# Substitutions in a minibinder against the PknB PASTA domain

The target was a PASTA domain of the probable serine/threonine-protein kinase PknB from Bifidobacterium longum.

Target sequence: GKEKVAVPNITAGTDYVTAELMLKAVGLKAQANGPTGSTAVVVSINPGAGSQVDAGSTVTITTKA

Starting minibinder sequence: SEEERERAYNIYQAIKKIYKDSAKGIGEAYSFNRGNLSPETRKKLRELDEKLWKKYEKEFKRLVKEGDEEGLEKLFDEFVDEREKEAKKIVSQ

Structure prediction before any mutation:
Amino acid sequence: GKEKVAVPNITAGTDYVTAELMLKAVGLKAQANGPTGSTAVVVSINPGAGSQVDAGSTVTITTKA
Amino acid sequence: SEEERERAYNIYQAIKKIYKDSAKGIGEAYSFNRGNLSPETRKKLRELDEKLWKKYEKEFKRLVKEGDEEGLEKLFDEFVDEREKEAKKIVSQ
Repeated sequence: GKEKVAVPNITAGTDYVTAELMLKAVGLKAQANGPTGSTAVVVSINPGAGSQVDAGSTVTITTKA
Repeated sequence: SEEERERAYNIYQAIKKIYKDSAKGIGEAYSFNRGNLSPETRKKLRELDEKLWKKYEKEFKRLVKEGDEEGLEKLFDEFVDEREKEAKKIVSQ
């Protein structure tokens, strides 16, 4: 079986780059759905915070400018 | 270019924010991923993160000054890889 990791508590309004780096810090991948520029912030993430997923899994970050 | 320097600066500020805002929460991220950790183990993990930041901070700042966006991402990956290796030693004790 693969190692399980919990999705970090990334809250709405978090800067996109911060959210991406939080995921990388726990061994997860980020995929943006929306803008990723310097003003982009998180609207939601999927899977959500606290979800147990396989290490290396992709979390989709929905963003807005 | 000016755009490259601006993006590198924003990436660096995000890394600093993660370190500063997560100083309390880095142990929590490891708790989610490695089970509940004792207060002593969480303290050791915070000390590890402070040590690693001191080790890497100068090079982060150099890459920002050069506008090296790709270098910043690579250096952060190295930081995370080292952090993971050292944290495993701490939690396996």

All structures and changes in binding described here were predicted by computer, not measured in the laboratory.

## Helix 1 and the loop that follows it

With K17L, the binder was predicted to grip the target as poorly as the starting design did. Neither version had a reliable binding pose, so no contact could be assigned to this helix 1 position.

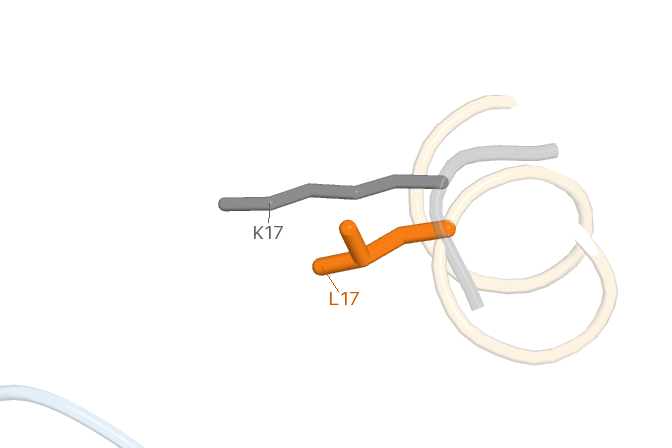
K17L, with the old binder laid onto the new pose, the old side chain in gray and the new one in orange; target residues, blue in other close-ups, are too distant to be drawn. Dashes in these pictures mark polar contacts in a single prediction; some don't hold up in repeat predictions, and the text doesn't count them.

For I11F, also in helix 1, the predicted outcome was equally poor affinity. The larger hydrophobic side chain still left the binder without a defined place on the target.

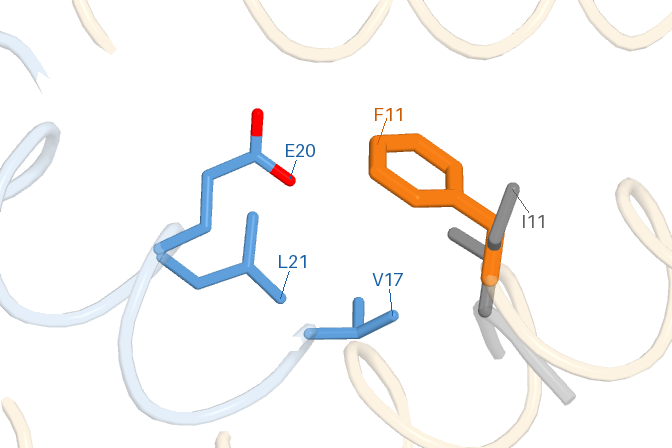
I11F with target residues V17, E20 and L21.

Against the starting design, N10H+N33Y+R34E tied on predicted affinity. One substitution lay in helix 1 and two in the following loop, where they added an aromatic ring and reversed a charge. The pose remained uncertain.

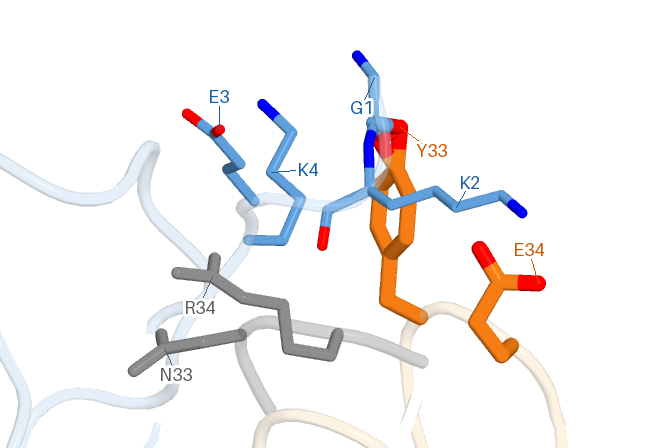
N33Y+R34E with target G1, K2, E3 and K4, the old binder laid onto the new pose.

The N10H+N33F+R34K variant likewise showed unchanged, poor binding in the prediction. Keeping the positive charge at position 34 settled the pose no better than reversing it had, and the starting design was retained.

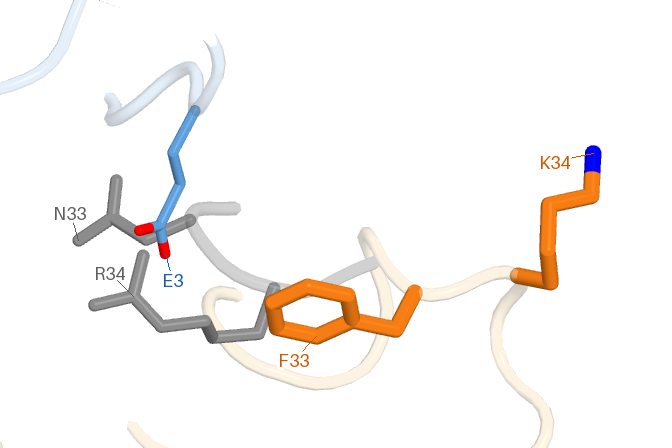
N33F+R34K with target E3, the old binder laid onto the new pose.

## Positions around the target helix

With D21L+I26P+E73Y, the binder was predicted to grip the target far better, and it took up a defined pose. Y73, in binder helix 3, formed a hydrogen bond to target E20 and lay against E20, L21 and K24 of the target helix. Binder L21 in helix 1 and P26 in the loop made no consistent target contact.

A glutamate at position 73 may have been repelled by target E20, whereas tyrosine offered a hydrogen bond donor and a ring to cover nonpolar atoms. The three substitutions came together, however, so none could be credited alone. All were carried forward in the best design so far.

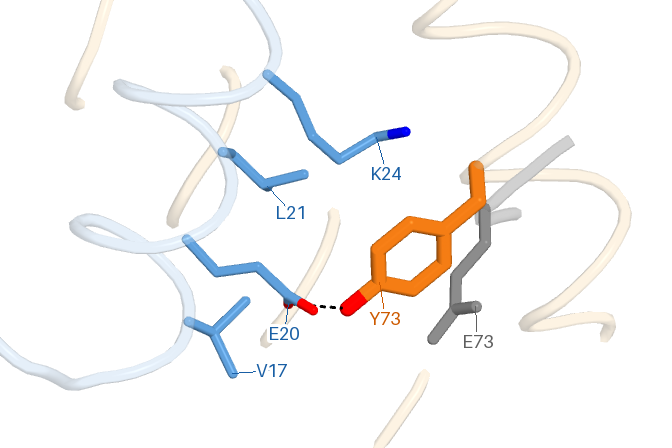
E73Y with target V17, E20, L21 and K24.

For S31F, in the binder loop, the predicted outcome was a loss of affinity. The serine had rested against target V26, but the phenylalanine found no stable partner. Binder K17 gained a hydrogen bond to target T18, and binder A29 and F32 reached target M22 and A25, respectively, while binder F76 lost contact with target K24. The new contacts apparently did not make up for those surrendered.

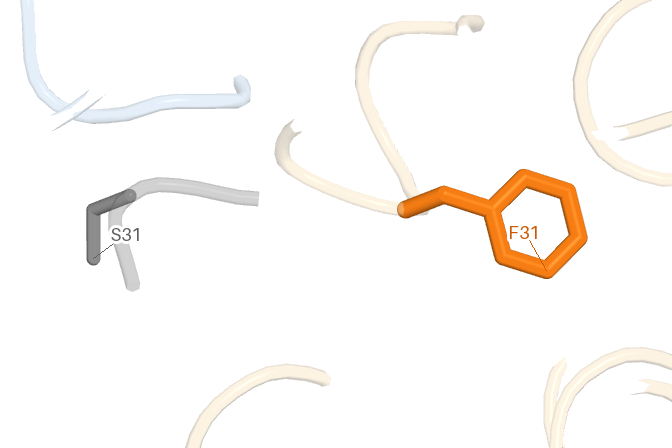
S31F, with the old binder laid onto the new pose and no target residue near enough to be drawn.

Against the best design so far, I18A lost on predicted affinity. In helix 1, the isoleucine had covered target L21 and M22. Alanine touched both, as well as target T18, and binder S22 gained a hydrogen bond to the backbone of target M22. The loop made new contacts with target E3 and A6, but binder A14 left target V17 and T18, and binder S31 left target V26. The smaller side chain probably buried less hydrophobic surface despite its additional neighbor.

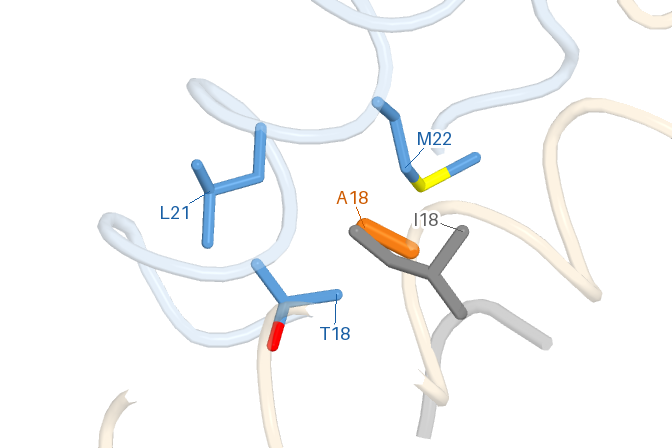
I18A with target T18, L21 and M22.

The D77Y variant showed greatly reduced predicted binding. In helix 3, D77 had formed a salt bridge with target K24, whereas the uncharged tyrosine merely leaned on that lysine. Binder F76 also lost target K24, binder S31 lost target V26, and the hydrogen bond from binder Y73 to target E20 disappeared. Packing seemed a poor replacement for the charge pair.

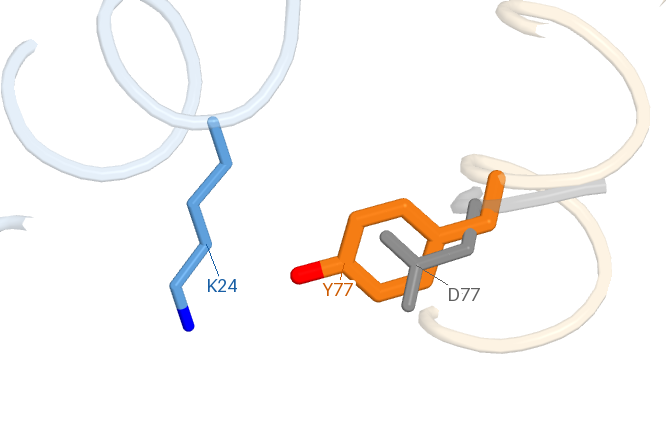
D77Y with target K24.

## The central patch and its flanks

With I18A+S31F+E84K, the binder was predicted to grip about as well as the best design so far, which was retained. In a shifted pose, binder A18 again met target T18, L21 and M22, and binder F31 took over the serine's contact with target V26. In helix 3, E84 had only grazed target A25, but K84 and the nearby binder K88 both formed salt bridges with target E3. These may have offset the loss of packing by binder A14 and of the hydrogen bond from binder Y73.

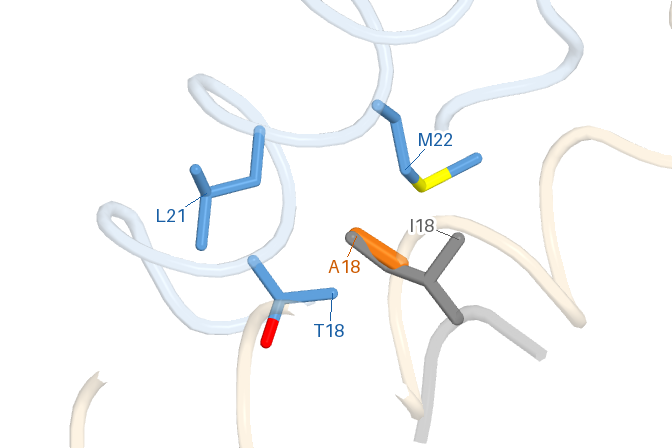
I18A in the triple variant, with target T18, L21 and M22.

For I18A+S22A+S31F, the predicted outcome was essentially no change in affinity, and the set was not kept. Binder S22 had lacked a consistent partner, whereas A22 joined A18 against target M22. The pose shifted, placing binder F31 on target A25 and binder Y30 along target A6, V7 and P8. These gains appeared to balance the loss of the binder Y73 hydrogen bond and of contacts from binder A14 and F76 to target T18 and K24.

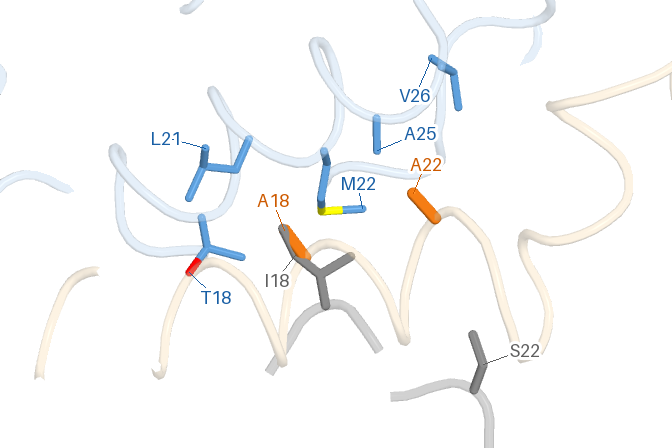
I18A+S22A with target T18, L21, M22, A25 and V26.

Against the best design so far, Y73E+D77E+E84R lost heavily on predicted affinity. Neither new glutamate in helix 3 held a steady contact, so both the tyrosine's interactions and the salt bridge to target K24 were gone. Binder R84 formed a hydrogen bond to the backbone of target A25, and binder K88 paired with target E3, without rescuing the design. A negative charge at position 77 thus did not guarantee a salt bridge, perhaps because side chain length or support from binder Y73 also mattered.

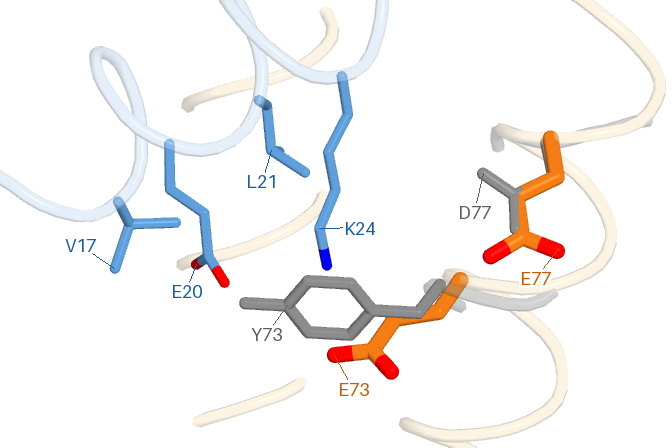
Y73E+D77E with target V17, E20, L21 and K24.

The A14Y+S31V+Y73N variant showed sharply reduced predicted binding and had no reliable pose. Binder A14 had fitted against target V17 and T18, where tyrosine may have been too bulky. The other substitutions replaced the serine beside target V26 and removed the ring at position 73. Without a pose, contacts could not show which change mattered most.

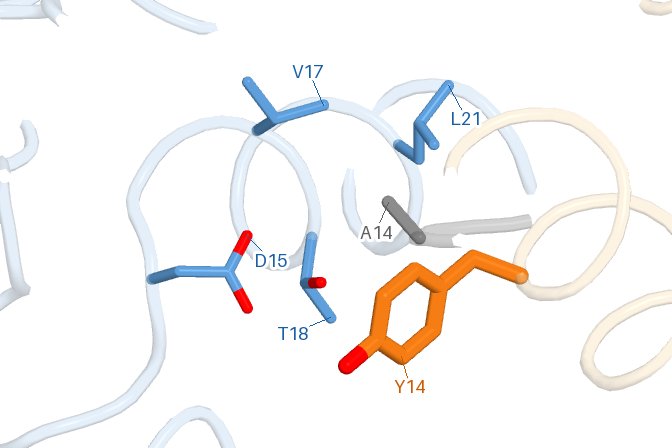
A14Y with target D15, V17, T18 and L21.

With I18M+Y30L+D77E, the binder was predicted to grip far worse, again without a dependable pose. Binder Y30 had only brushed target V26, while I18 had supplied hydrophobic packing and D77 the bridge to target K24. Both designs containing D77E fared badly, which cast suspicion on the longer acid, although it was never tested alone.

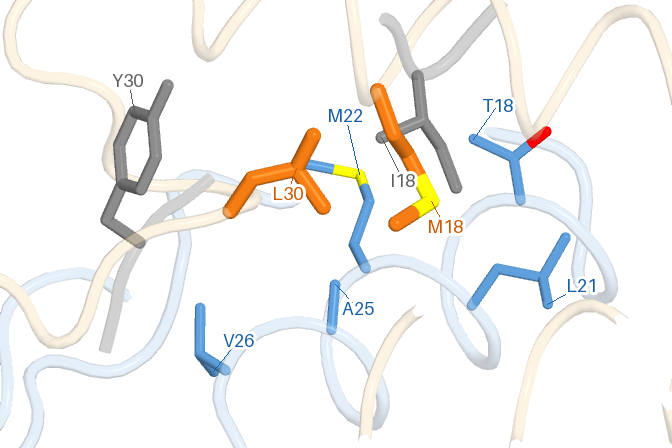
I18M+Y30L with target T18, L21, M22, A25 and V26.

For I18A+S22A+E84K, the predicted outcome was a slight gain of affinity. Binder A18 lay against target T18, L21 and M22, binder A22 added contact with target M22, and binder K84 bridged to target E3. The pose shifted, bringing binder P26 to target G50 while binder A14 and S31 gave up their packing. The paired alanines may have let helix 1 settle around the target methionine, while lysine complemented the acidic flank. This became the best design so far.

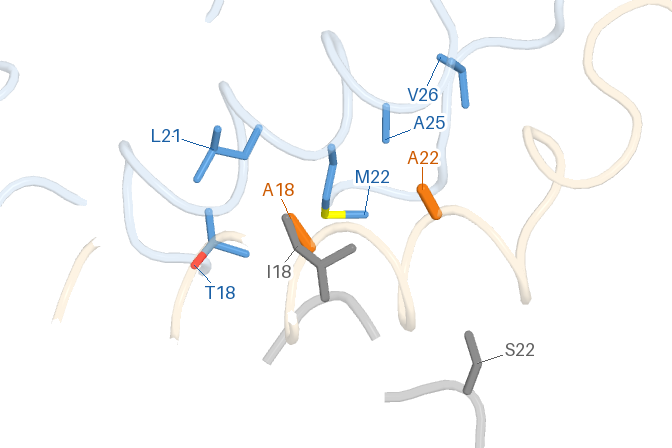
I18A+S22A with target T18, L21, M22, A25 and V26 drawn alongside.

Against this new best design, S31F won on predicted affinity and was kept. The loop serine had only skimmed target E3, K4 and V5, and the phenylalanine only skimmed target A25 and V26, so the contacts did not explain the gain. The same substitution had been unfavorable earlier, suggesting that its effect depended on the rest of the binder.

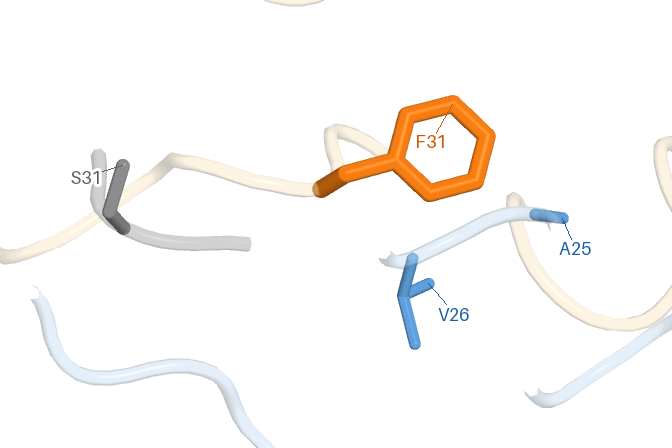
S31F with target A25 and V26, the old binder laid onto the new pose.

## What the target favored

The best design overall carried I18A+D21L+S22A+I26P+S31F+E73Y+E84K. It had a confidently modelled interface and was predicted to bind far better than the starting design.

Final sequence: SEEERERAYNIYQAIKKAYKLAAKGPGEAYFFNRGNLSPETRKKLRELDEKLWKKYEKEFKRLVKEGDEEGLYKLFDEFVDERKKEAKKIVSQ

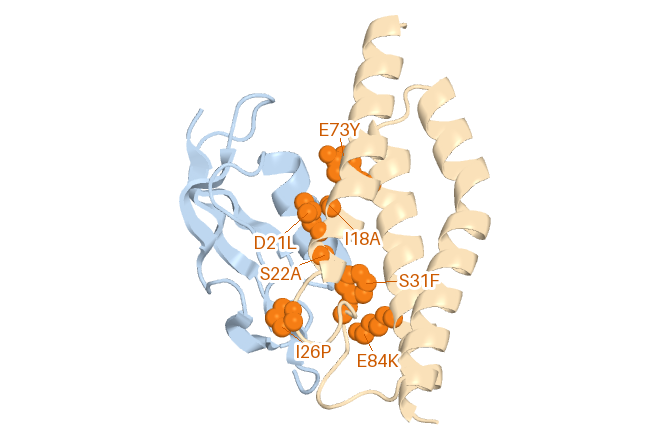
The final complex, with the target in pale blue, the binder in pale orange and side chains that differ from the starting design as orange spheres.

The predictions favored a nonpolar surface over target L21, M22 and A25. Binder I15, A18, L21 and A22 supplied it from helix 1, and binder Y73, F76 and V80 from helix 3. Complementary charges surrounded this patch: binder K17 paired with target D15, binder D77 with target K24, and binder K84 and K88 with target E3.

Some preferences held only in combination. I18A and S31F each lowered predicted affinity when first tried alone, yet both belonged to the best design. Variants lacking only S22A or only E84K fell short of that design, supporting a small nonpolar residue at binder position 22 and a positive charge at 84.

The predictions most clearly disfavored exchanging the aspartate at binder position 77 for tyrosine. More tentatively, because these changes came in groups, they argued against lengthening that aspartate to glutamate, replacing the tyrosine at 73 with a smaller polar or acidic residue, or putting a bulky ring at 14.